Mutations in a nanobody designed against a phage gp6-like head-tail connector protein

The target was the phage gp6-like head-tail connector protein: MLINIELIKQHCRIDHDSEDELLKQYESAAKKYIERQLDRNLYSDNVPEDDSKGLIAEPDIKQAMLMTIAHWYEHRESVVVGSITSTEIEEGVWRLIQPYRIMGV

The starting nanobody, numbered sequentially rather than by an antibody scheme, was: DVQLVESGGGLVQPGGSLRLSCAASGFTFGDSFMGWFRQAPGKEREFIGAISYDGSITFYAISEKGRFTISRDNSKNTLYLQMNSLRPEDTAVYYCAKADGLGFYEAEYYDYWGQGTLVTVSS

All structures and effects on binding described here were computed, not measured.

With D31F in CDR1, the binder was predicted to grip the target far worse than the starting design did. D31 had formed a salt bridge with target K32 and lain against target R36, to which its backbone also made a hydrogen bond. The phenylalanine variant could not be placed reliably on the target. An acid suits a patch of two basic side chains, so losing the charge was the likely cost.

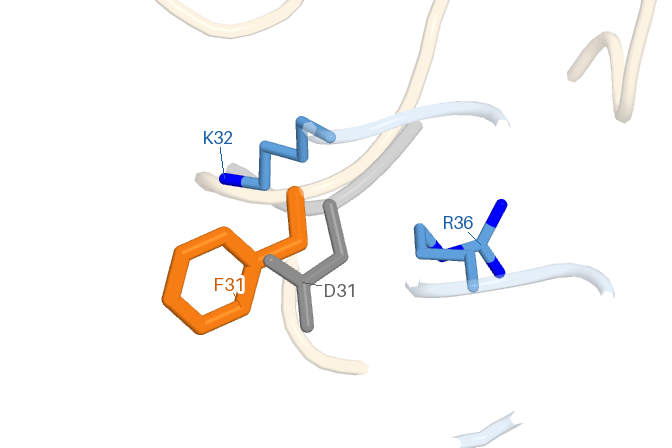
D31F laid onto the earlier design's pose beside target K32 and R36, with the old side chain gray, the new one orange and target residues blue. Only one of the repeated predictions is pictured each time, with dashes for its possible hydrogen bonds; the description keeps to bonds found in a majority of the models.

Under the Y105M mutation in CDR3, the modelled interaction was strongly disfavoured relative to the start. The tyrosine had rested against target H71, V79, T85 and S86 and hydrogen-bonded to the backbone of I84 and S86. With methionine, no trustworthy binding mode emerged. A flexible thioether offers neither a broad ring nor a hydroxyl, and either loss could have mattered.

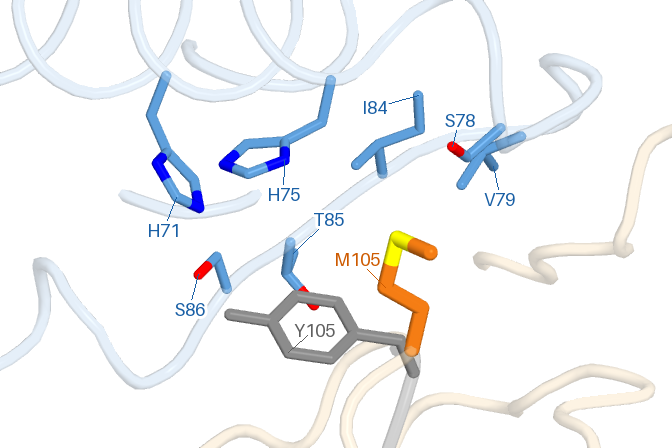
Y105M with target H71, H75, S78, V79 and I84 through S86.

S56N, within CDR2, had an essentially neutral influence on predicted binding, and the starting design was retained. Serine had touched target Q25 and hydrogen-bonded to it, and asparagine did both as well. Elsewhere, binder Y105 stopped packing against target S86. Either small polar side chain seemed an adequate partner for the glutamine amide.

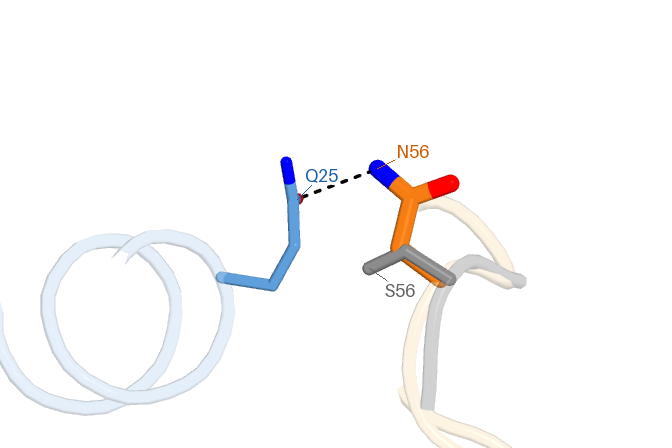
S56N beside target Q25.

When the binder carried G101E in CDR3, it was expected to bind far less strongly than the start. The glycine had only grazed target Y33 and E90, and the glutamate variant had no well-defined position on the target. A new carboxylate near E90 may have been repelled, or the loop may have needed the small size and backbone freedom of glycine.

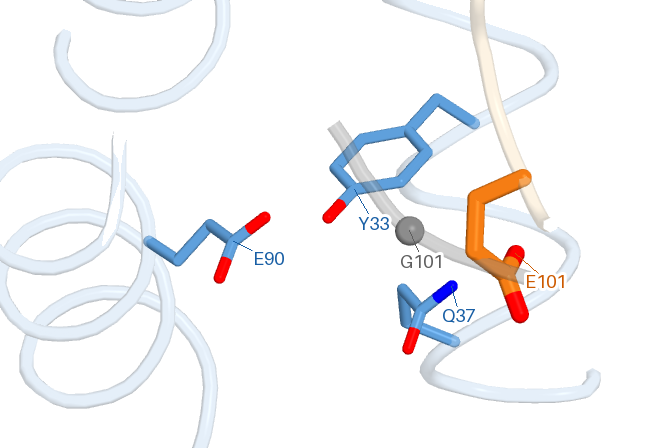
G101E with target Y33, Q37 and E90.

The model indicated that Y53F in CDR2 greatly weakened the starting interface. Y53 had lain across target A29, K32 and Y33, along one helix, yet removing just its hydroxyl left the arrangement of the complex uncertain. The contacts did not explain this, since the hydroxyl had shown no hydrogen bond to the target.

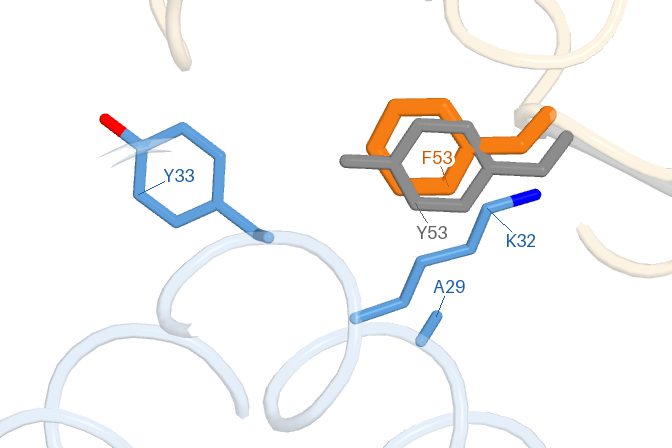
Y53F with target A29, K32 and Y33.

Computed binding by the L102N variant trailed far behind that of the starting design. This CDR3 leucine had nestled among target Y33, T68, W72 and E90, with a hydrogen bond from its backbone to E90. The asparagine variant gave no dependable complex. Probably a polar amide, which is costly to strip of water, was a poor substitute between those aromatic side chains.

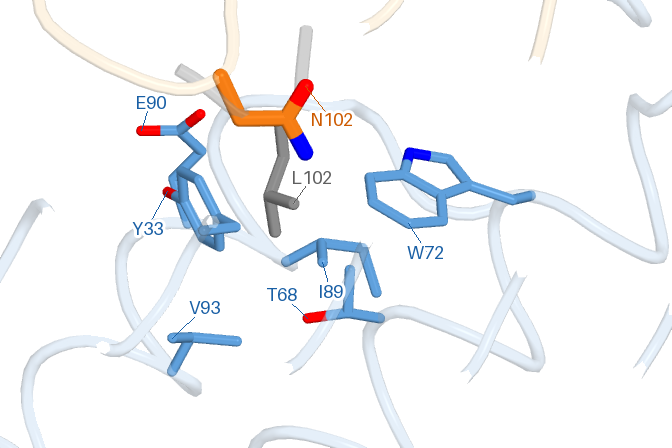
L102N among target Y33, T68, W72, I89, E90 and V93.

With I57L in CDR2, the binder was predicted to grip the target better, and this variant became the best design so far. Leucine sat against target Q25 and Y26, just as isoleucine had. Nearby, binder F59 gained contact with target Y26, while binder Y105 lost its packing against target S86. Moving the branch one carbon outward may have let positions 57 and 59 fit together more comfortably around Y26.

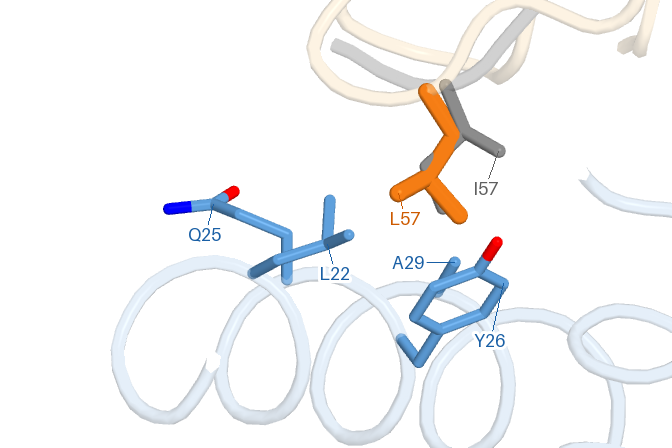
I57L with target L22, Q25, Y26 and A29.

With S52D added in CDR2 of the I57L design, the computed interaction was heavily disfavoured. Serine had made no persistent contact with the target, and the aspartate variant could not be positioned with any certainty, so there was no lost contact to blame. Perhaps a charged group was hard to accommodate immediately beside binder Y53.

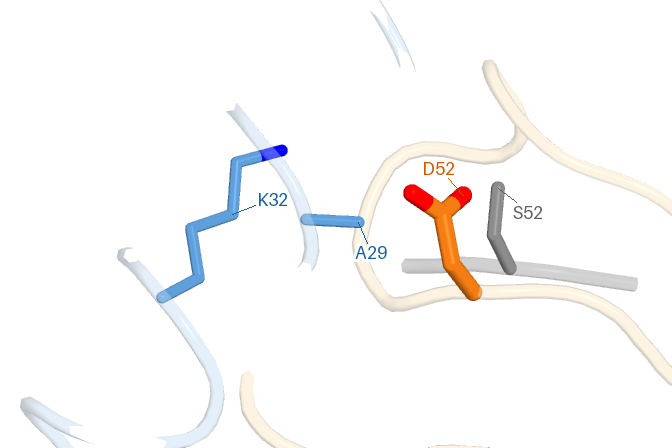
S52D near target A29 and K32.

F33Q, within CDR1, strongly disfavoured predicted binding compared with the I57L design. The phenylalanine had leaned on target W72, and with glutamine the model settled on no clear binding mode. The broad indole of a tryptophan pairs well with another ring, and a flexible polar side chain presumably covered it poorly.

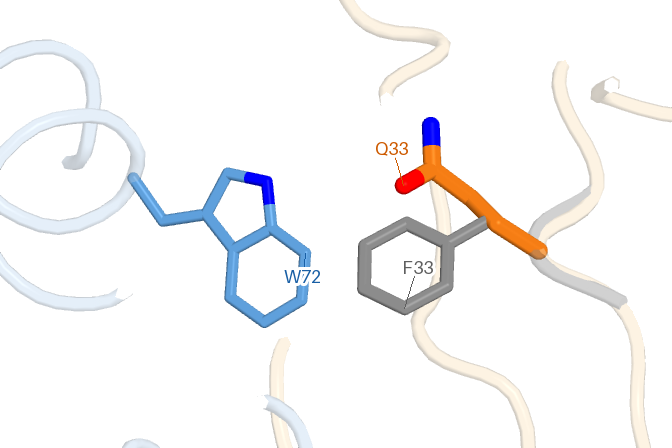
F33Q laid onto the earlier design's pose beside target W72.

When S32Y was introduced into CDR1 of the I57L design, the binder was expected to bind more strongly, and both mutations were carried forward. Neither serine nor tyrosine held a steady contact with the target, but other residues shifted. Binder L102, F104 and E106 picked up packing against target H71, V79 and T85, respectively. Binder S56 lost its hydrogen bond to target Q25, and binder F59 and L102 came away from target Y26 and W72. The benefit looked indirect, possibly through the larger ring influencing how CDR3 sat.

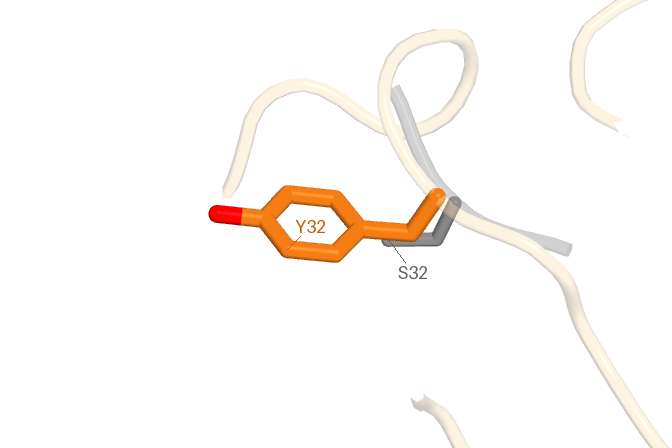
S32Y, with no target residue close enough to be drawn.

According to the model, D100H in CDR3 strengthened the interface over that of the double mutant, and it joined I57L and S32Y in the best design so far. Aspartate had hydrogen-bonded to target Q37, whereas histidine found no lasting partner on the target. Binder S56 and F59 recovered their contacts with target Q25 and Y26, and the backbone of binder L102 gained a hydrogen bond to target W72. In exchange, binder F47, Y53 and F59 lost packing against target V79, Y33 and H75, respectively. Removing an acid from a loop that approached target E90 may have helped, although these mixed changes did not establish a cause.

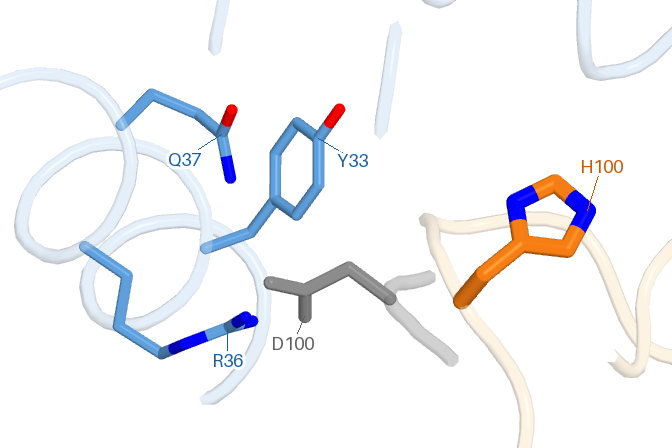
D100H with target Y33, R36 and Q37.

Predicted binding by the S52D variant, this time built on the triple mutant, fell far short of that of the best design so far. Where serine had kept no regular contact, aspartate just brushed target A29. Binder D31 no longer packed against target R36, and binder S56 lost its hydrogen bond to target Q25. A large penalty in both backgrounds suggested a local intolerance of the charge or the extra bulk.

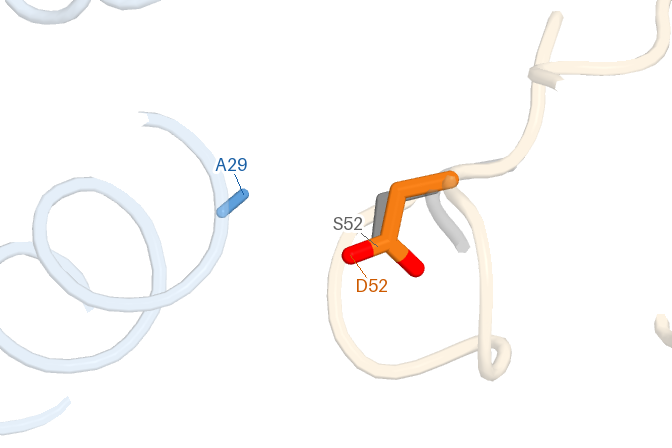
S52D near target A29.

A99L, at the base of CDR3, strongly disfavoured modelled binding relative to the triple mutant. Neither residue engaged the target consistently. Further along the loop, binder L102 traded target S86 and I89 for V93, and binder Y105 lost its hydrogen bond to the S86 backbone. New contacts from binder F47 to target V79 and from binder E106 to target S86 did not compensate. The bulkier side chain may have nudged the loop out of its preferred seat.

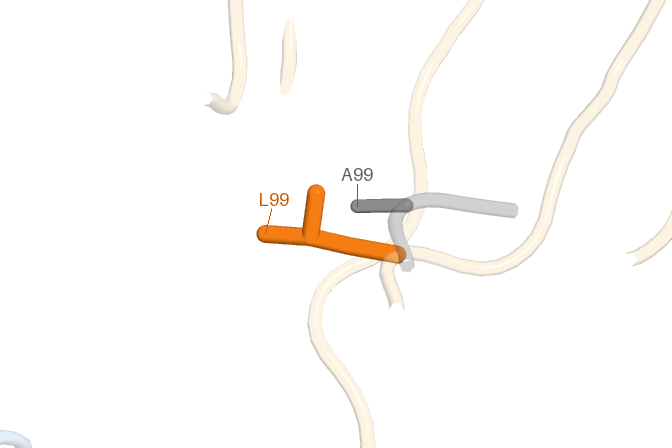
A99L, with no target residue near enough to be drawn.

When Y109W was placed in CDR3, the binder was predicted to bind far less strongly than the best design so far. Tyrosine had lain against target S86 and hydrogen-bonded to its backbone, whereas tryptophan made a hydrogen bond to S86 and packed against target E90. Binder L102 lost its backbone hydrogen bond to target W72 and its contact with S86, and binder Y105 lost its bond to the S86 backbone. Although binder F47, Y53 and F59 regained target V79, Y33 and H75, the larger ring appeared to unsettle CDR3 around S86.

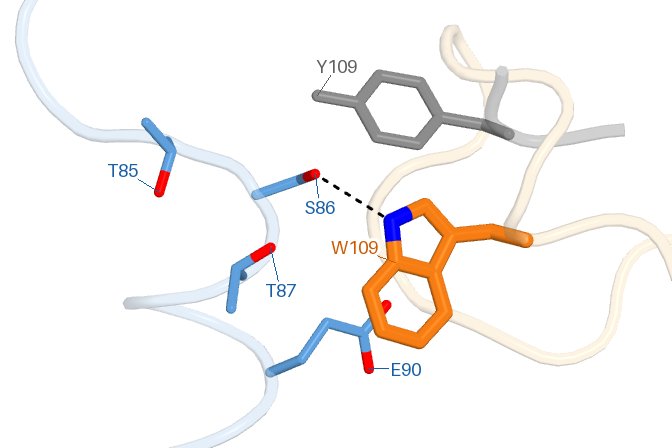
Y109W with target T85, S86, T87 and E90.

In the model, L102I greatly weakened the interface of the triple mutant. In that design, leucine had touched target Y33, W72, S86, I89 and E90, with its backbone hydrogen-bonded to W72 and E90. The isoleucine variant yielded no convincing placement. Since the two side chains are hydrophobic isomers, shape was the probable issue, with a branch next to the backbone suiting this site or the loop poorly.

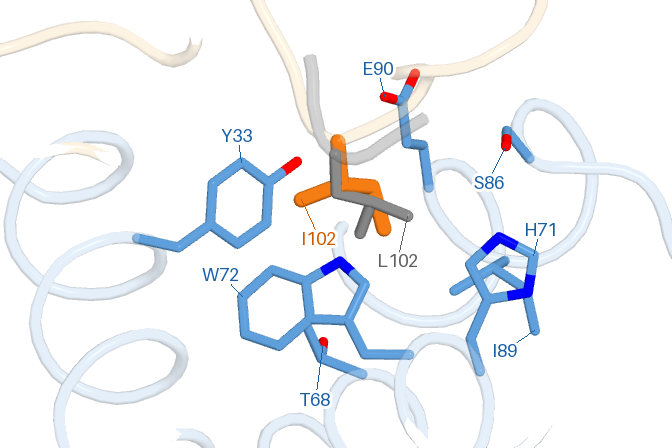
L102I among target Y33, T68, H71, W72, S86, I89 and E90.

Computed binding by the L102Y variant lagged far behind that of the best design so far. Tyrosine preserved the backbone hydrogen bonds and the packing against target Y33, W72, I89 and E90. It gave up target S86, reached T68 and H71, and added a hydrogen bond to the E90 backbone. These contacts did not account for the drop, though fitting a larger, more polar ring may have cost more than it returned.

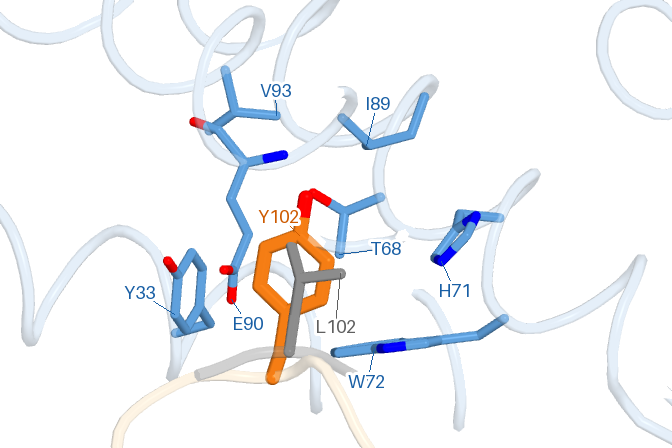
L102Y among target Y33, T68, H71, W72, I89, E90 and V93.

The best design overall combined S32Y, I57L and D100H, had a confidently modelled interface, and ranked far above the start in predicted binding: DVQLVESGGGLVQPGGSLRLSCAASGFTFGDYFMGWFRQAPGKEREFIGAISYDGSLTFYAISEKGRFTISRDNSKNTLYLQMNSLRPEDTAVYYCAKAHGLGFYEAEYYDYWGQGTLVTVSS

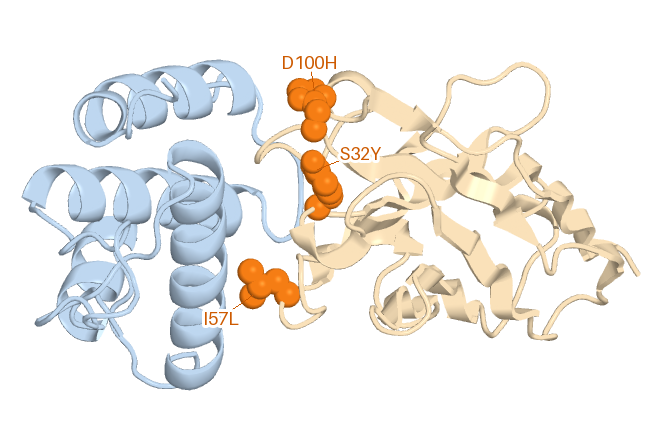
The whole final complex, with the target pale blue, the binder pale orange and the side chains of S32Y, I57L and D100H as orange spheres.

Taken together, the predictions favoured a binder that covered the target's aromatic surface around Y33 and W72 with closely fitting hydrophobic side chains. That meant leucine at binder position 102, in preference to asparagine, isoleucine or tyrosine, and phenylalanine at 33, with the unvaried F104 also against W72. They favoured tyrosines at 105 and 109 for hydrogen bonds around target S86, aspartate at 31 facing target K32 and R36, and tyrosine at 53 against target A29 and K32. Beside target Q25 and Y26, leucine was preferred at 57, next to binder F59, while serine or asparagine served at 56.

Among binder positions with little direct contact, the predictions favoured tyrosine at 32 and histidine at 100, along with small residues at 52, 99 and 101. They argued against acids at 52 or 101, extra bulk at 99 or 109, and assuming that a conservative swap such as Y53F or L102I would be harmless.